The surface this binder covers is built mostly from loops, with a little helix and strand alongside, and it mixes nonpolar side chains with acidic ones. It belongs to a phosphotyrosine protein phosphatase I domain-containing protein, and the sequence used here may be just one domain of it.

Target sequence: MKKVIFVCGENACRSQMAEAIYNSLSKYSSAESGGTFPGPRVNPLAIQAMAEIGMDISSNKPKGLQLSRLDEYERIISFGCIVKAALPHPERVEEWLIEDPAGKDLPFFRVTRDEIRRRVELLINEMEDS

The binder was a helical miniprotein of 79 residues.

Starting sequence: NKELLRKIRRLKRQIRNIKRNIRKLKRELRRAKKDPGSSPEEIEKLEQSIAFLKHVYRVAVAELKELVKKHGLPDYYLQ

Modelled complex:
């Protein structure tokens, strides 16, 4: 089964929303997420924004990256928190330039969520269209 | 040459952000080690995060130096 990993700094906002959206929509592939310096909790506004579209991430826990497991992922999606050359598979890394919503209000999180969803839908098609 | 300067600028920004986050985590680790209520797991998580970011920092700095050297740019681009 093909897998993708979404990576941000704290694994509290963008990567959590991306993982949840991916796994709710995909049929033949799956997603995980992690942070380069994982935070203590998923951001409450991310939880709220995801609940509005029927996805519950309230029990998720931010987690770190395990470099030894990066071989498992066909694609590595970064929100700008890593340097490709520092990873064992830099050719699998794609950067998504989506603004960090941390510290912003709920409407900002909704915009972020919706842009992530649009990108995730395209990614699922790429991952499963073969 | 404009695209090269954008790449250098972006990489320098990443280096600054990584360095700032390492300093933040080091302060948190110092605080956690002094707090009798901190768990060994919390301390280990902080130590692992710091070690990972230091690796990323070293690679990012090396990449910047290679870009500057490869294209014959003055050393002030490293600042």

Every verdict on binding, like every structure, came from computation rather than measurement. Each variant was built on the best design so far, called the parent, and judged against it.

The first mutation, H55L, put leucine in place of a histidine on the binder's second helix. The starting design could not be placed on the target with confidence, so His55 had no known partners. By the prediction, the mutant should bind less avidly than the parent. Its placement was also uncertain, leaving no contacts to explain the drop, and the histidine stayed.

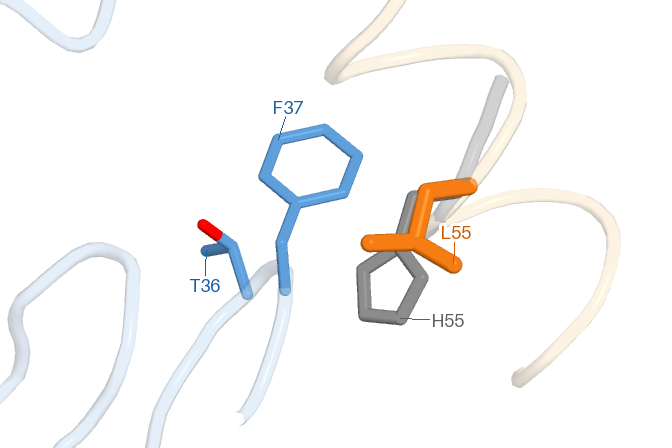
H55L near target Thr36 and Phe37, with the old binder laid onto the new pose, the old side chain in gray, the new one in orange and target residues in blue. In every panel, a dashed line is a polar contact in that particular model; some don't hold up in repeat predictions, and the text doesn't count them.

E63V exchanged a glutamate farther along that helix, likewise without assignable contacts, for valine. This variant was predicted to bind about as tightly as the parent. The valine grazed target Ala85, apparently too lightly to matter in this design, and the mutation was not kept.

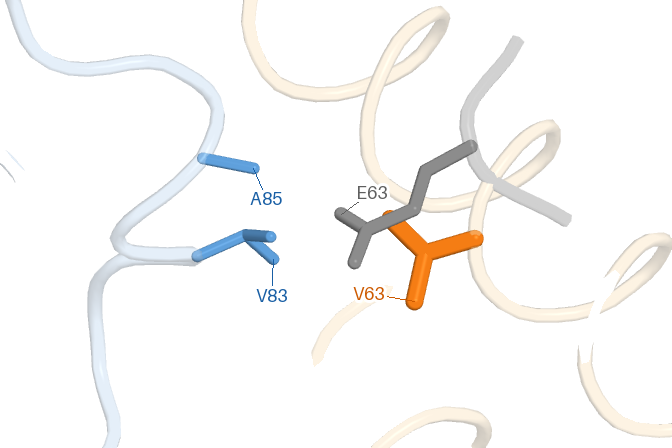
E63V with target Val83 and Ala85.

On the binder's first helix, L25F turned a leucine with no established partner into phenylalanine. With it in place, the binder was expected to hold the target much as before. The larger ring brought no settled binding position, and the parent stood.

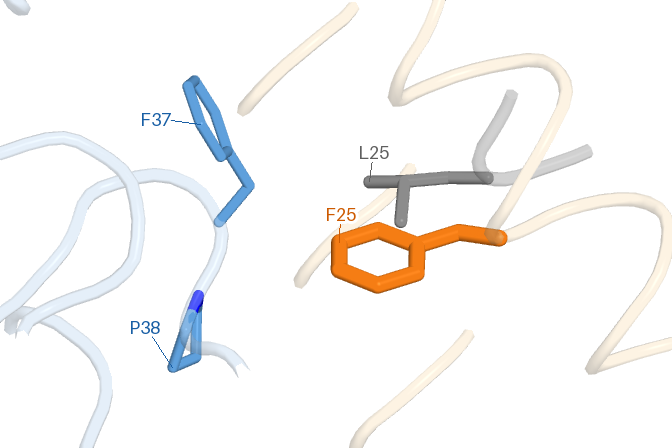
L25F with target Phe37 and Pro38.

V59K put a long, positively charged lysine on the second helix, replacing a valine whose contacts were unknown. The mutation was computed to be unfavorable for binding and was dropped. Charge may be unwelcome here, though there was no reliable complex to show why.

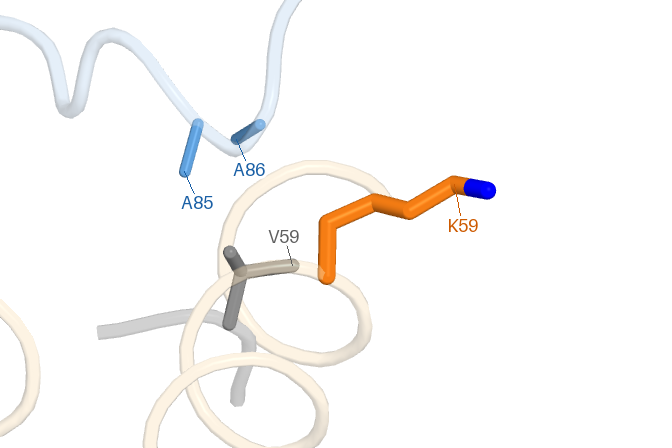
V59K with target Ala85 and Ala86.

V59I changed the same valine to isoleucine, keeping its branched, nonpolar character and adding a carbon. The modelled variant engaged the target about as strongly as the parent did. Its position remained unresolved, as might be expected of so modest a change, and valine was retained.

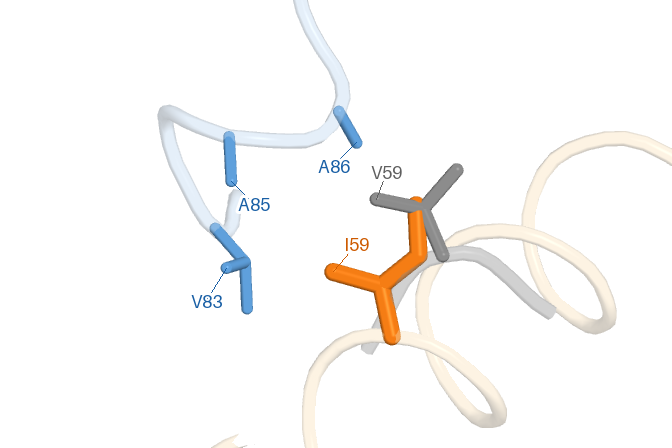
V59I with target Val83, Ala85 and Ala86.

K45I replaced a lysine early in the second helix, also without defined partners, with isoleucine. According to the calculation, this mutant should bind much as the parent does. Trading charge for nonpolar surface yielded no trustworthy arrangement of the two proteins, so the starting design remained the parent.

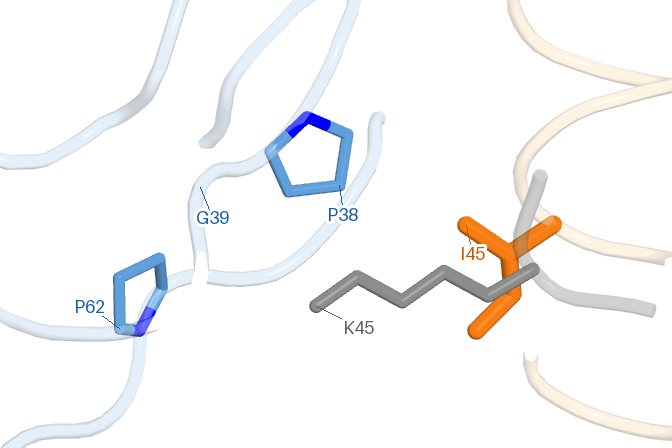
K45I with target Pro38, Gly39 and Pro62.

V56M swapped another second-helix valine of unknown contacts for methionine. This variant was predicted to bind far more tightly than the parent. The binder now had a defined position, with its Met56 nestled against target Thr36, Ile82 and Val83. Valine is short and branches close to the backbone, whereas methionine is long, flexible and comfortable in a helix, so it probably reached nonpolar surface that valine could not. The V56M design became the parent.

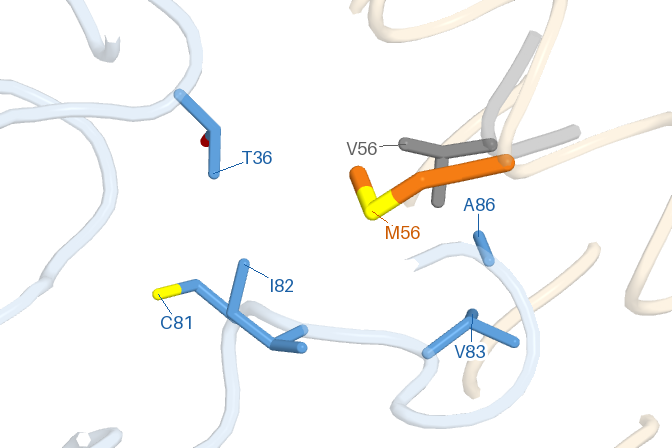
V56M with target Thr36, Cys81, Ile82, Val83 and Ala86.

L53T placed threonine one helical turn away, where the binder's Leu53 rested against target Phe37. Once the change was made, the binder was expected to hold the target more loosely. Thr53 found no steady partner, and binder Ser49 and Lys45 lost their packing against target Phe37 and Pro38, respectively. Binder Lys24 gave up a salt bridge to target Glu10 and leaned on Phe37 instead. Threonine was probably too short and polar to cover that ring, and leucine stayed.

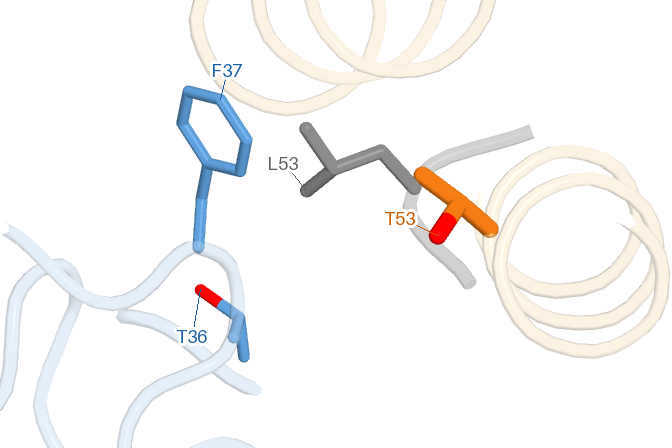
L53T with target Thr36 and Phe37.

R10H introduced histidine on the first helix, where the binder's Arg10 formed a salt bridge with target Glu95. The mutation was computed to be favorable for binding. His10 made a hydrogen bond to the same glutamate, while binder Phe52 lost touch with target Ile82. These contacts do not readily explain the gain, although a compact histidine may cost less to hold in place than a flexible arginine. R10H was carried forward, making the parent R10H+V56M.

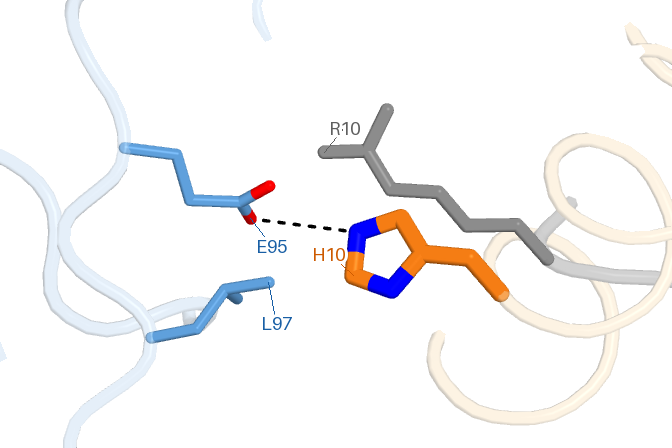
R10H with target Glu95 and Leu97.

H10N replaced that histidine, the hydrogen-bonding partner of target Glu95, with asparagine. In the model, this variant engaged the target less strongly than the parent did. Asn10 made no lasting contact, binder Gln14 lost its hydrogen bond to the backbone of target Gly80, and binder Phe52 came away from target Leu87. Asparagine can donate hydrogen bonds too, but it may have lacked the reach of histidine or arginine. His10 was kept.

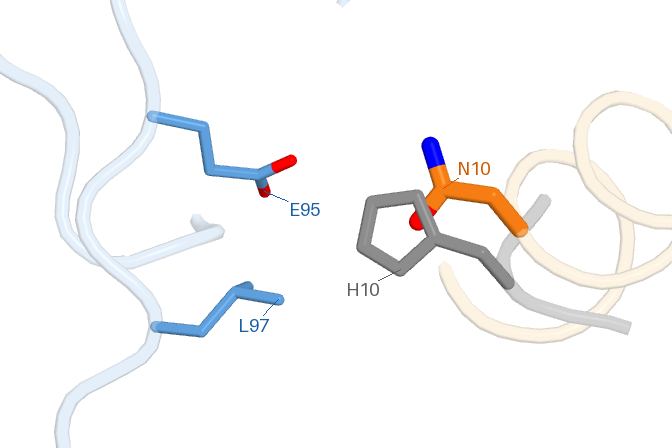
H10N with target Glu95 and Leu97.

V59W brought tryptophan to the binder's position 59, where valine now sat against target Val83, Ala85 and Ala86. By the prediction, the mutant should bind far less avidly than the parent. The binder took up a different pose, in which Trp59 had no consistent contact with the target. The bulky double ring probably could not fit where the helix lay close to those residues, and the variant was discarded.

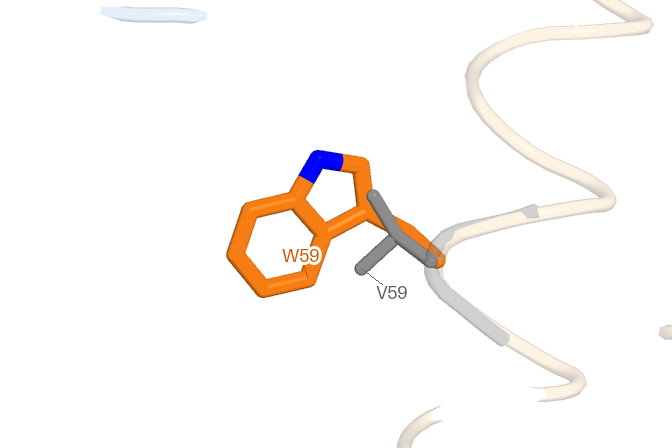
V59W with the old binder laid onto the new pose and no target residue near enough to draw.

M56Q substituted glutamine for the methionine lying against target Thr36, Ile82 and Val83. This variant was predicted to bind less tightly than the parent. Gln56 formed a hydrogen bond to the backbone of Val83, while binder Lys45 lost one to the backbone of target Gly39. Glutamine has roughly methionine's length, but its polar tip seemed a poor trade for nonpolar packing. The parent was unchanged.

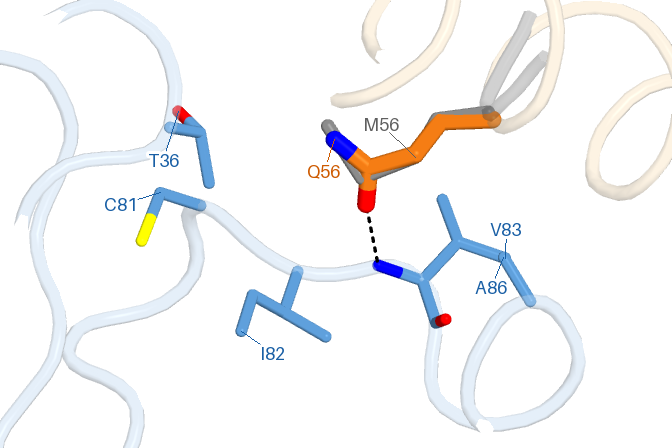
M56Q with target Thr36, Cys81, Ile82, Val83 and Ala86.

M56S exchanged the same methionine, with the same partners, for a small, polar serine. With this mutation, the binder was expected to hold the target far more loosely. Ser56 only brushed target Val83 and Ala86. Binder Lys45 again lost its bond to target Gly39, and binder Phe52 parted from target Leu65. Shortening this side chain appeared to loosen other parts of the helix as well, and serine was rejected.

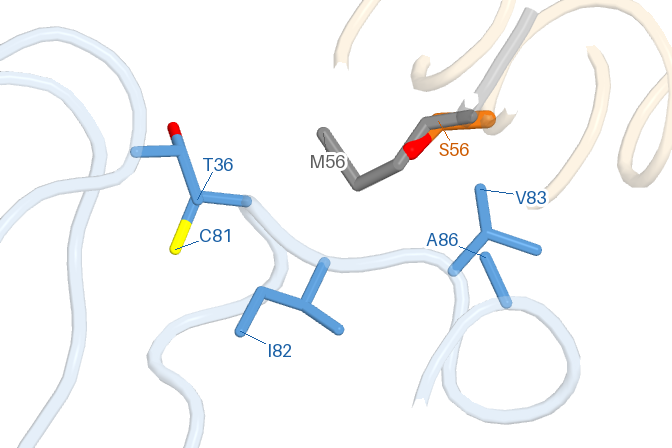
M56S with target Thr36, Cys81, Ile82, Val83 and Ala86.

M56A offered the same target patch a small, nonpolar alanine in place of methionine. It was computed to be strongly unfavorable for binding. Ala56 made only glancing contact with target Ala86, and the losses seen with serine recurred, along with the packing of binder Lys45 against target Pro38. Since alanine suits helices well, reach is a likelier explanation than helix stability: valine, serine and alanine all fell far short of methionine, while the longer glutamine gave up less. Met56 stayed.

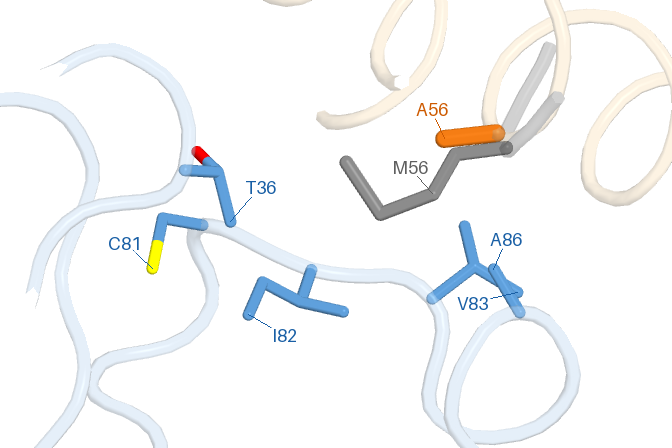
M56A with target Thr36, Cys81, Ile82, Val83 and Ala86.

L53Y replaced the binder leucine that lay against target Phe37 with tyrosine. The modelled variant engaged the target far less strongly than the parent did. Tyr53 instead pressed against target Thr36 and hydrogen-bonded to its backbone. Binder Lys24 again left target Glu10 for Phe37, and binder Lys45 lost its hold on target Pro38 and Gly39. With both a smaller and a larger replacement disturbing the same neighbors, leucine's fit to Phe37 looked important, and it was retained.

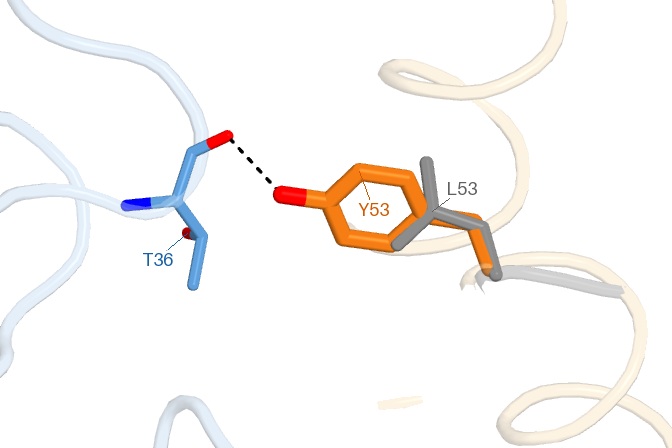
L53Y near target Thr36, with the old binder laid onto the new pose.

F52Y added a hydroxyl to the binder's Phe52, whose ring lay among target Thr36, Leu65, Leu67 and Leu87. According to the calculation, this mutant should bind far less avidly than the parent. The binder could no longer be placed reliably, so no new contacts could be read. A plausible cause is that the leucine-rich patch offered the hydroxyl too little room or no good hydrogen-bonding partner. Phenylalanine stayed.

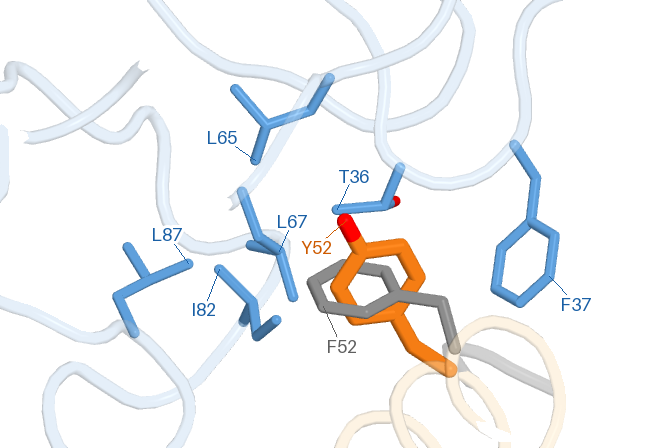
F52Y with target Thr36, Phe37, Leu65, Leu67, Ile82 and Leu87.

E63V came up again, now on the R10H+V56M parent, where the binder's Glu63 skimmed target Val83 and Ala85. The variant was predicted to bind more tightly than the parent, and it was kept. Val63 touched only Ala85, and lightly, so added packing hardly explains the gain. Removing a negative charge from beside nonpolar surface may have helped. The same mutation had been neutral in the starting design, which suggests that it mattered only once the rest of the interface was seated.

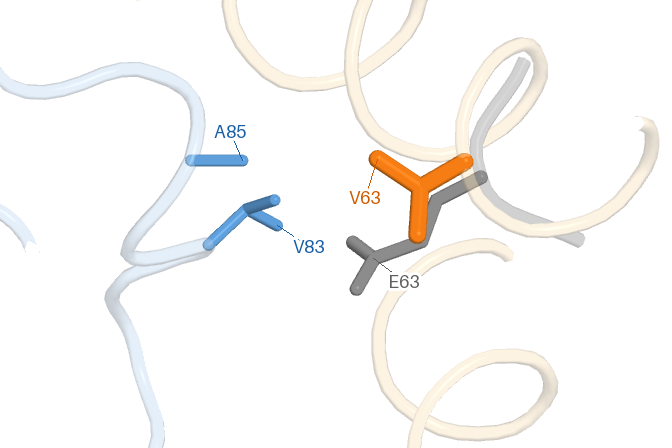
E63V on the R10H+V56M parent, with target Val83 and Ala85.

The best design overall was R10H+V56M+E63V, which had a confidently modelled interface and was predicted to bind far better than the starting design.

Final sequence: NKELLRKIRHLKRQIRNIKRNIRKLKRELRRAKKDPGSSPEEIEKLEQSIAFLKHMYRVAVAVLKELVKKHGLPDYYLQ

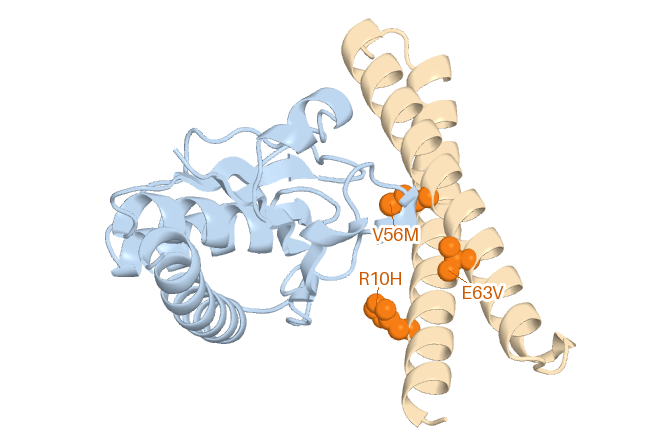
The whole final complex, with the target in pale blue, the binder in pale orange and the side chains from R10H+V56M+E63V as orange spheres.

For this target, the predictions favor a helix with a closely fitted nonpolar face. Binder position 56 does best with a long, flexible, nonpolar side chain, methionine, that reaches target Thr36, Ile82 and Val83. Around it, they favor phenylalanine at 52 against target Thr36, Leu65 and Leu67, leucine at 53 against target Phe37, and a compact valine at 59 against target Ala85 and Ala86. With that core in place, valine is preferred to glutamate at binder position 63.

Polar contacts surround the core. At binder position 10, histidine is favored over arginine or asparagine as a partner for target Glu95. The final model also has binder Gln14 hydrogen-bonding to target Glu95 and the backbone of Gly80 and Ile82, binder Lys24 pairing with target Glu10, and binder Lys45 and His55 bonding to the target backbone at Gly39 and Ala86, respectively, though the worth of each of these bonds was not isolated.

On the binder, the predictions argue against short or polar residues at 56, tyrosine at 52 or 53, threonine at 53 and tryptophan at 59. Lysine at 59 and leucine at 55 were also disfavored, but were tried only before the binder had a defined position. A new hydrogen bond in the core, as at 53 or 56, was not predicted to make up for the contacts it displaced.